# Reshaping a minibinder for an Acidihalobacter STAS domain

The target is a STAS domain-containing protein from Acidihalobacter.

Target sequence: MSAFLVRRDADGILHLQGELVARDLPGFLECLAAELQADVMGNITLDLAELDLLDATAVIGLLERLRGLADSGRTVVVRHAPQNLAHSLYRVGALSHPGLQLVEPREEEPYG

Starting binder sequence: PNERYRRFARQILEAFLELQEEDPKLAETGARLALADIRESGDPALAEELLARMSPPFRARYGREAEEILRLLRWRAR

Predicted starting complex, target first:
């Protein structure tokens, strides 16, 4: 059973789901890349409501992928980002890039 | 003094330290995150650990900034 799922809905939104650790990161990013190749020019909307990044390597890896997508000239909208990812994006100044946006990041984790 | 920020900084630091051996290209992103999160954590011990454990190539690129952060955090702690 896969630890993650990348699913495109009828509106074209990519739902990223699962509990990611460093070990899962390469396979997860490959699945994401495959879905993005199917959509050549549109804005990228990612919904992370059901995605948990369980270690910091997964955070670093996903953050770097998001920066790369924005640098390639596509607009990337990230909805419901988990707090560890949202915090990291803010700290490195990634959100100053006009092509990368957070929308409604998830609230505080259950324990502080 | 935000405990959550200290926890985030610790987690990023440990990930960077592992990545510098396993994936140096991704470790570049890890280093920049670690510097930013350690600065915001207010914890000079995290800056000390970063400086002590950076490999030579990362110390050459980021060591000056890490030392500046440590100096700042020590000053604030006094």
């Amino acid at each position: 059973m896969s630890a993650f799922l990348v699913r495109r809905d009828a509106d074209g939104i990519l739902h990223l789901q699962g509990e990611l650790v460093a070990r899962d990161l390469p396979g997860f990013l490959e699945c994401l890349a495959a879905e993005l190749q199917a959509d050549v020019m549109g804005n990228i909307t990612l919904d992370l409501a059901e995605l948990d990044l369980l270690d910091a390597t997964a955070v670093i890896g996903l953050l770097e992928r998001l920066r790369g997508l924005a640098d390639s000239g596509r607009t990337v909208v990230v909805r419901h980002a988990p707090q560890n990812l949202a915090h990291s994006l803010y700290r490195v100044g990634a959100l100053s890039h006009p092509g990368l946006q957070l929308v409604e990041p998830r609230e505080e984790e259950p324990y502080g | 003094p935000n405990e959550r920020y200290r926890r985030f900084a610790r987690q990023i630091l440990e990930a960077f330290l592992e990545l510098q051996e396993e994936d140096p290209k991704l470790a570049e992103t890890g280093a920049r995150l670690a510097l930013a999160d350690i600065r915001e954590s207010g914890d000079p011990a995290l800056a000390e650990e970063l400086l002590a454990r950076m490999s030579p190539p990362f110390r050459a690129r980021y060591g000056r900034e890490a030392e500046e952060i440590l100096r700042l955090l020590r000053w604030r702690a006094r």

Every structure and every change in binding here comes from computer prediction, with nothing measured in the lab.

## Around the target's I60

Would the G30N mutant outcompete the starting design, our first template? No, it is predicted to lose badly. G30, on the binder's second helix, just grazes the target's I60, and with asparagine there the binder has no reliable modelled position. Glycine has only a hydrogen for a side chain, so there may be no room for more.

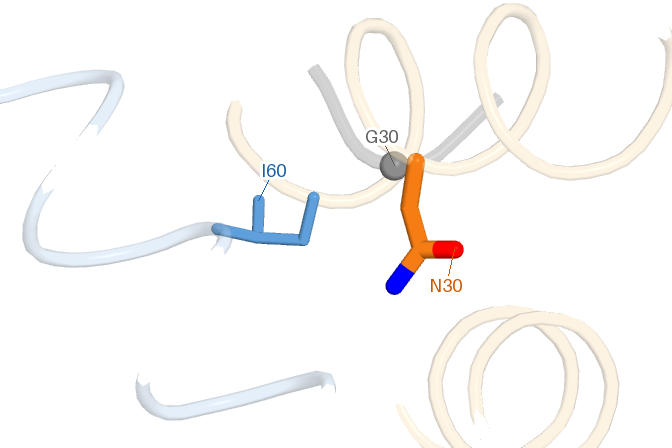
G30N beside the target's I60, with the old residue in gray, the new side chain in orange and the target in blue. Here and below, any dashes link polar atoms that lie close in one sampled model; the discussion ignores those that don't recur across predictions.

Does L19F leave the target bound more firmly than the template does? No, predicted binding is far weaker. On the first helix, leucine and phenylalanine both rest against the target's T57 and I60. Elsewhere, binder I12 gains target A56, while binder Y5 and L26 lose target H87 and G61. The rigid ring may be nudging its neighbours out of place.

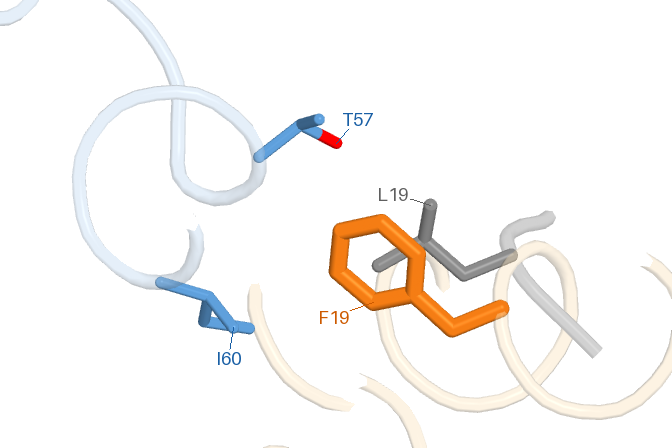
L19F with the target's T57 and I60.

Is the L26Q+G30I mutant worse at binding than the template? Yes, far worse in the prediction, with no dependable pose. The binder's L26 normally covers the target's I60, G61 and E64. Glutamine makes that position polar while isoleucine adds bulk a helical turn away, and either could be responsible.

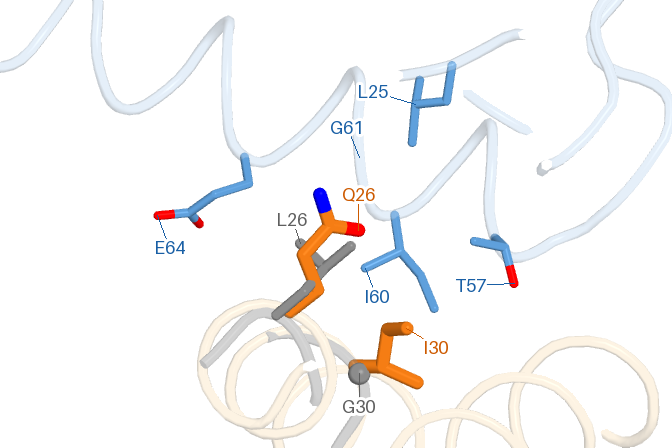
L26Q+G30I overlaid on the template's pose, with the target's L25, T57, I60, G61 and E64.

Would T29R+R32D count as an affinity-maturing change? No, it sharply erodes predicted affinity. The binder's T29 sits against the target's I60 and hydrogen-bonds to E64. Arginine forms a salt bridge with E64 and extends to L63, but also brings its positive charge up to target R67. Binder D32 sheds the old arginine's repulsion with R67, yet only brushes target V92. The pair may simply move the charge conflict to a new position.

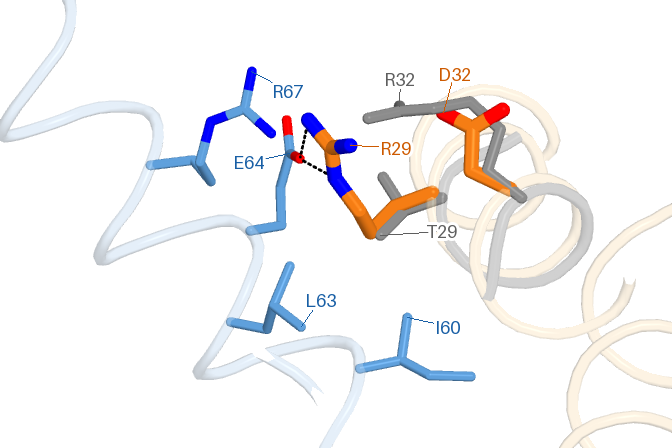
T29R+R32D among the target's I60, L63, E64 and R67.

Is the effect of G30L+E40Y on affinity positive, negative or null? The predicted effect is strongly negative, and the binder finds no convincing placement. The edits fill the space at binder position 30 and remove the charge that lets binder E40 pair with target R91. G30N makes the glycine edit a suspect, though this mutant cannot separate the two.

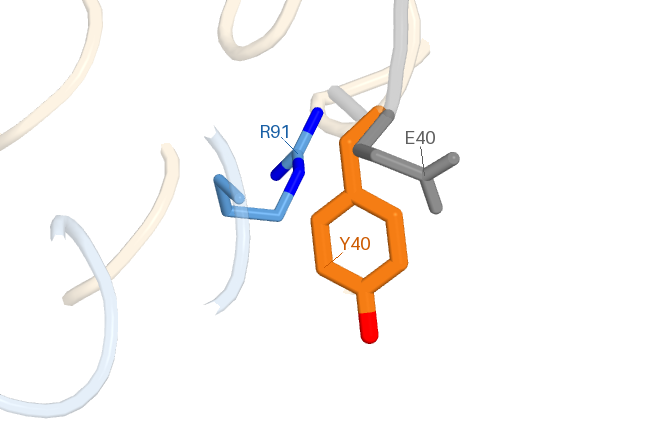
The E40Y edit and the target's R91.

Could R4P+L19F outcompete the template? No, it is expected to fall far behind. Binder R4 forms a salt bridge with target E108, whereas proline makes no lasting contact. F19 keeps the target's T57 and I60, but binder L26 again loses target G61, and binder F8 loses target H87. Gains elsewhere, including a hydrogen bond from binder R32 to the backbone of target V92, do not compensate. L19F does badly alone, so the proline's share is unclear.

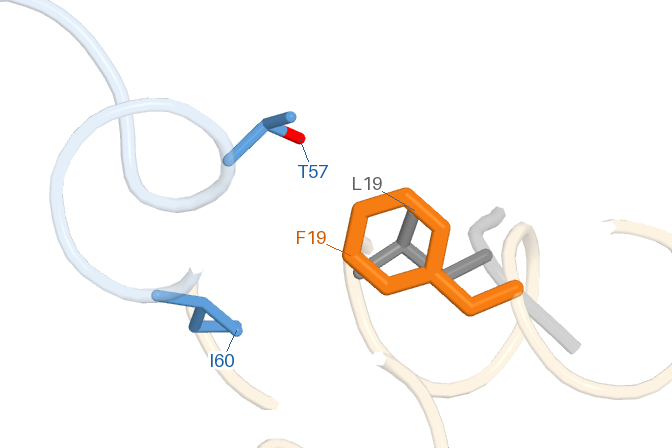
The L19F edit against the target's T57 and I60.

Does T29Y+G30S give a firmer hold on the target? No, the modelled hold is far weaker, with no trustworthy pose. Tyrosine puts a large ring where the binder's compact T29 meets the target's I60 and E64. Serine is a modest addition at position 30, but paired with that ring it cannot tell us whether a small side chain fits.

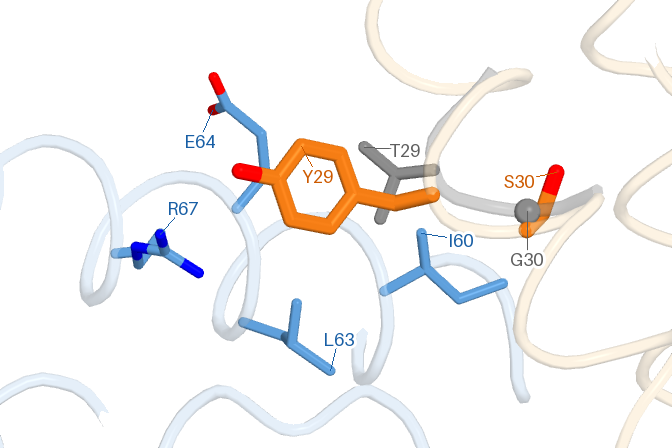
T29Y+G30S near the target's I60, L63, E64 and R67.

## The target's R67 and V92

Is the R32E mutant a worse binder than the template? No, it is predicted to be better. The binder's R32 lies close to the target's R67, positive against positive, and glutamate turns that repulsion into a salt bridge. The earlier aspartate made no such bridge, perhaps because it is a carbon shorter or because R29 was in the way. R32E is carried forward into the template.

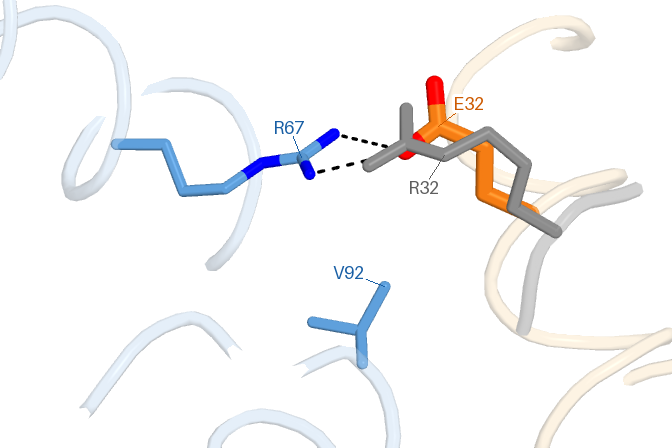
R32E with the target's R67 and V92.

Does A15G+L33F mature affinity? No, predicted affinity drops. Binder A15 nestles against target A56, while glycine only skims A56, T57 and I60. Binder F33 keeps leucine's contacts with the target's S88 and V92 and adds L63. Other contacts appear, including a salt bridge from binder R7 to target E108, but binder I12 loses target I60. Glycine may loosen the first helix, or the ring may fit poorly.

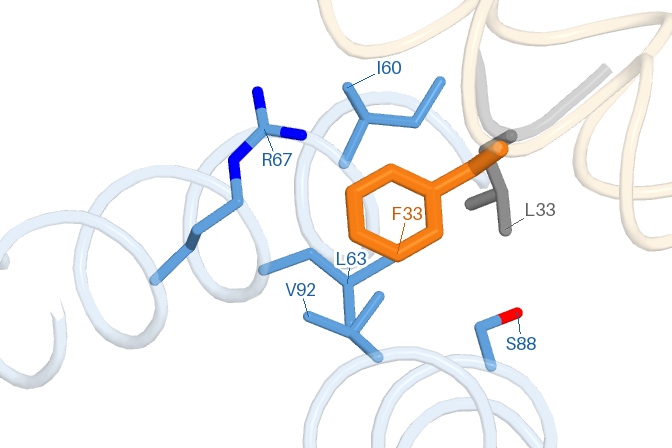
The L33F edit among the target's I60, L63, R67, S88 and V92.

## The target helix from A56 to R67

Which way does T29L+G30Y move affinity, if at all? Steeply down, according to the prediction, and no credible pose emerges. Both edits enlarge binder residues facing the target's I60, and T29 also borders target E64. Hydrophobic bulk helps only where there is room to bury it, and this stretch seems to offer little.

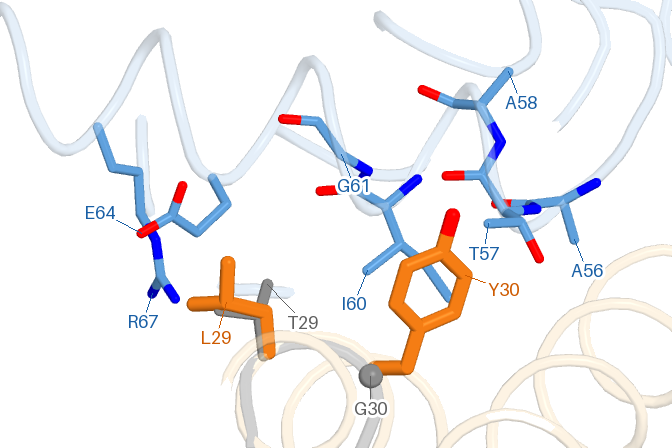
T29L+G30Y overlaid on the template's pose, with the target's A56, T57, A58, I60, G61, E64 and R67.

Would L26N beat the template to the target? No, it is expected to lose by a wide margin. The binder's leucine lies snugly on the target's I60, G61 and E64, whereas asparagine makes only glancing contact with them. Binder A15 picks up target T57, to little avail. Position 26 appears to need a nonpolar surface that a short amide cannot supply.

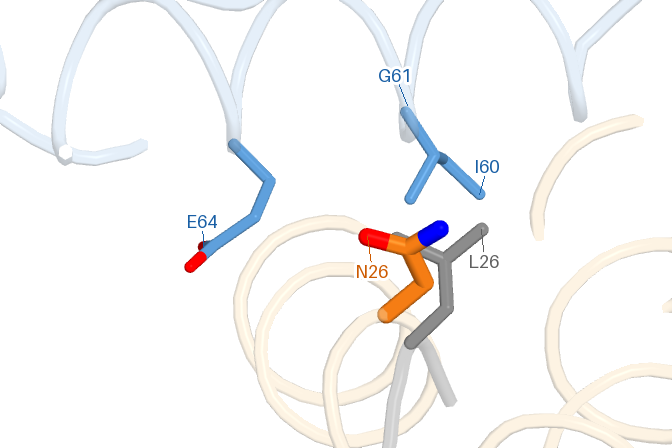
L26N facing the target's I60, G61 and E64.

Is the target held more firmly with G30W? No, far less firmly in the prediction, and the binder's placement becomes uncertain. The largest side chain replaces the smallest, right beside the target's I60. Like G30N, this is a lone edit, and since a polar amide and an aromatic ring fare alike, size is the likelier problem.

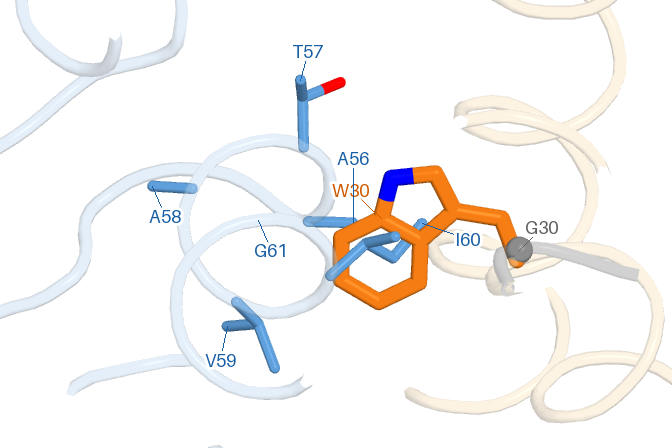
G30W overlaid on the template's pose, with the target's A56, T57, A58, V59, I60 and G61.

Does T29V+E32Y bind worse than the template? Yes, it is predicted to bind much worse. Valine, close to threonine in shape, keeps the target's I60 and E64. Binder Y32 lies against the target's V92 and L95, and binder L33 gains target L63, but the salt bridge to target R67 is gone. That loss is a plausible cause, although removing threonine's hydroxyl may matter too.

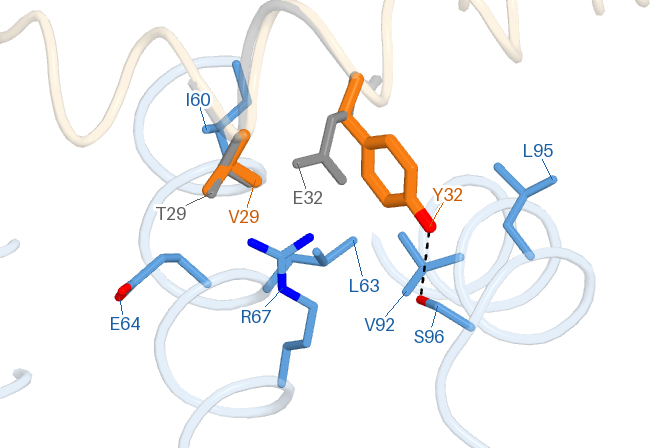
T29V+E32Y with the target's I60, L63, E64, R67, V92, L95 and S96.

Would R7H+L26Y improve affinity? No, computed affinity declines. Neither arginine nor histidine at binder position 7 touches the target consistently. At position 26, tyrosine keeps the target's G61 and E64 but trades I60 for L25. The ring may be an awkward fit, though the contacts alone do not establish which edit costs more.

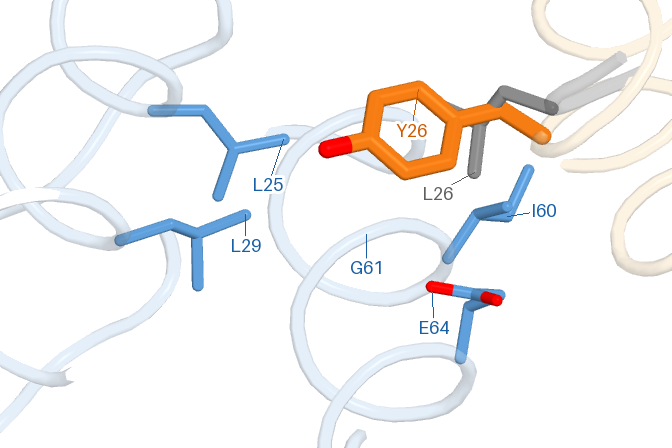
The L26Y edit with the target's L25, L29, I60, G61 and E64.

## The target's N84 to V92 and its tail

Is the effect of L33F+E40L positive, negative or null? It is predicted to be strongly negative. Binder F33 keeps target V92 and gains I60 and L63, but leaves S88. Binder L40 still lies along target R91, now joined by binder D37, yet cannot form a salt bridge. Both mutants carrying F33 lose ground, which casts doubt on the ring without isolating it.

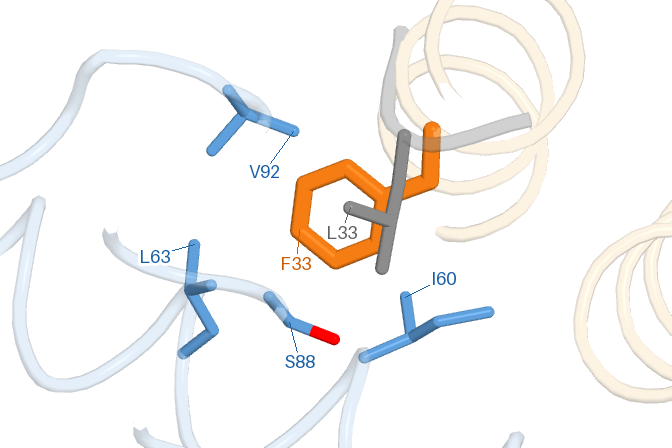
The L33F edit beside the target's I60, L63, S88 and V92.

Would Q11V+A15Y outcompete the template? No, it is expected to trail far behind. Valine gives up binder Q11's faint touch on target A56. Binder Y15 keeps A56, reaches target V59 and hydrogen-bonds to target N84, but the whole pose shifts. Binder I12 loses target I60, the salt bridges to the target's R67 and R91 both break, and binder E18 ends up near the like-charged target D55. The tyrosine probably wins its local contacts at the expense of the wider fit.

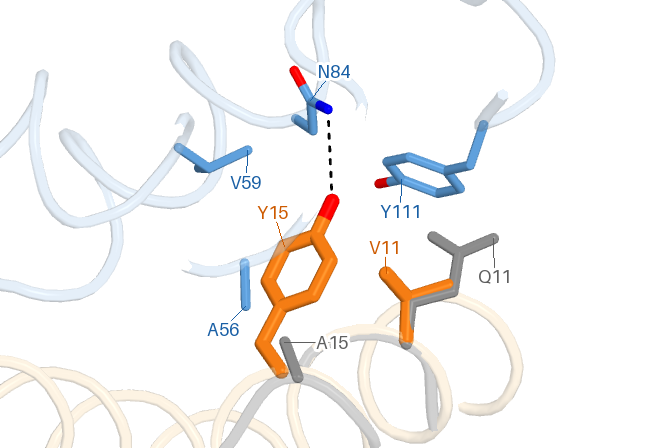
Q11V+A15Y with the template laid onto the mutant's pose, showing the target's A56, V59, N84 and Y111.

Does R4M+E40Y tighten the grip on the target? No, the predicted grip is about the same, so the template stays. Binder R4 now only brushes target E109, and methionine settles against target Y111 instead. Binder Y40 stays against target R91 without the salt bridge. Either that bridge is dispensable or the new contacts offset its loss, which points toward G30L as the trouble in G30L+E40Y.

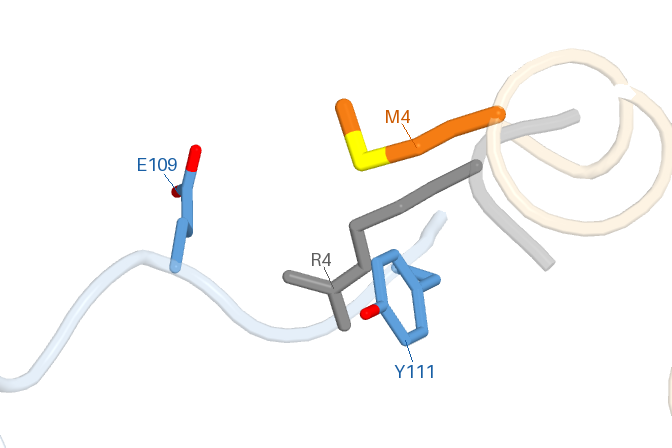
The R4M edit near the target's E109 and Y111.

Is the F8M mutant worse at binding than the template? No, the two are predicted to be about equivalent, and F8 stays. The binder's phenylalanine touches the target's H87 and Y111, while methionine keeps only H87. An aromatic ring does not seem essential here.

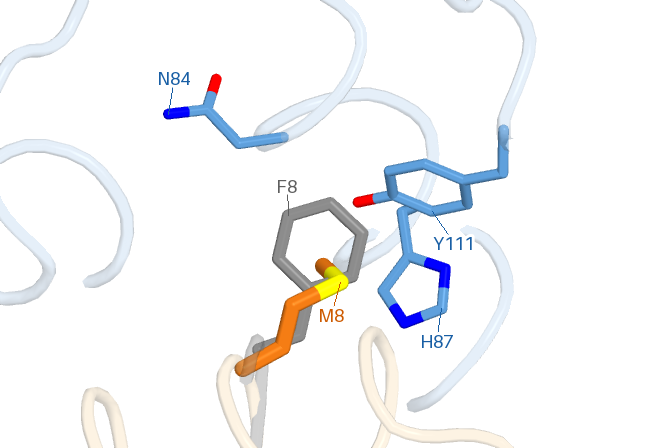
F8M with the target's N84, H87 and Y111.

## The target's L25, G61 and H87

Would L26M+D37T count as affinity-maturing? Yes, predicted affinity rises, and both edits join the template. Binder M26 keeps the target's G61 and E64 and exchanges I60 for L25. Tyrosine reached the same residues in a weaker mutant, so any benefit here may come from methionine's slimmer, more flexible chain. Binder D37 only grazed the target's H87 and R91, and threonine has no persistent contact. Farther off, binder R4 hydrogen-bonds to the backbone of target P110, while binder Y5 hydrogen-bonds to target H87 and meets Y111. Neither edit is tested alone, so the credit belongs to the pair.

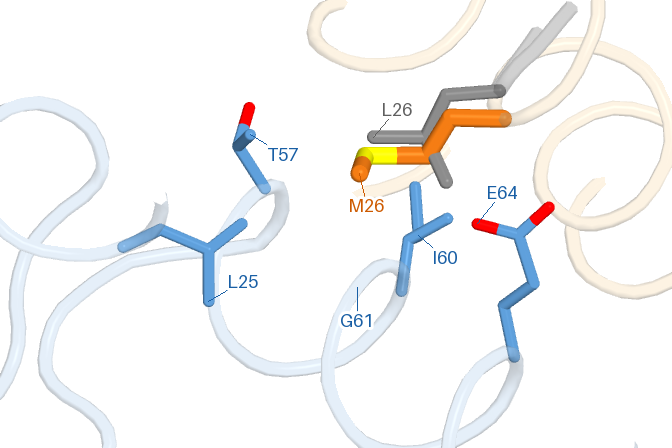
The L26M edit among the target's L25, T57, I60, G61 and E64.

## What this target wants from a binder

The best design is R32E+L26M+D37T, with a confidently modelled interface and predicted binding far better than the start's.

Its sequence: PNERYRRFARQILEAFLELQEEDPKMAETGAELALATIRESGDPALAEELLARMSPPFRARYGREAEEILRLLRWRAR

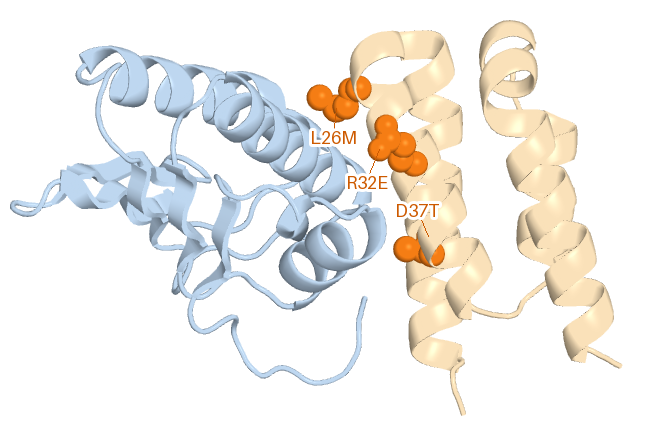
The final complex, with the target in pale blue, the binder in pale orange and the side chains that differ from the start as orange spheres.

The predictions favor a close, mostly nonpolar fit around the target's I60, supplied by binder I12, L19 and T29. Beside them, they favor alanine at 15 against target A56, and leucine or methionine at 26 over target G61 and E64. Binder position 30 is best left as glycine, since every mutant that replaces it loses a reliable pose.

The clearest charge preference is glutamate at binder position 32, opposite target R67. Binder L33 covers the target's S88 and V92, while A36 and E40 meet target R91. Binder R4, Y5 and F8 engage the target's N84, H87 and tail. Positions 4, 8 and 40 look more forgiving, with F8M and R4M+E40Y both predicted to be about neutral.

The predictions argue against a positive charge near target R67, a short polar residue at binder position 26, and a ring at 19. Mutants with rings at 15, 26, 29, 32 or 33 also fare worse, though always alongside another edit. On this surface, a larger side chain often reaches more of the target while the binder as a whole is predicted to hold it less well.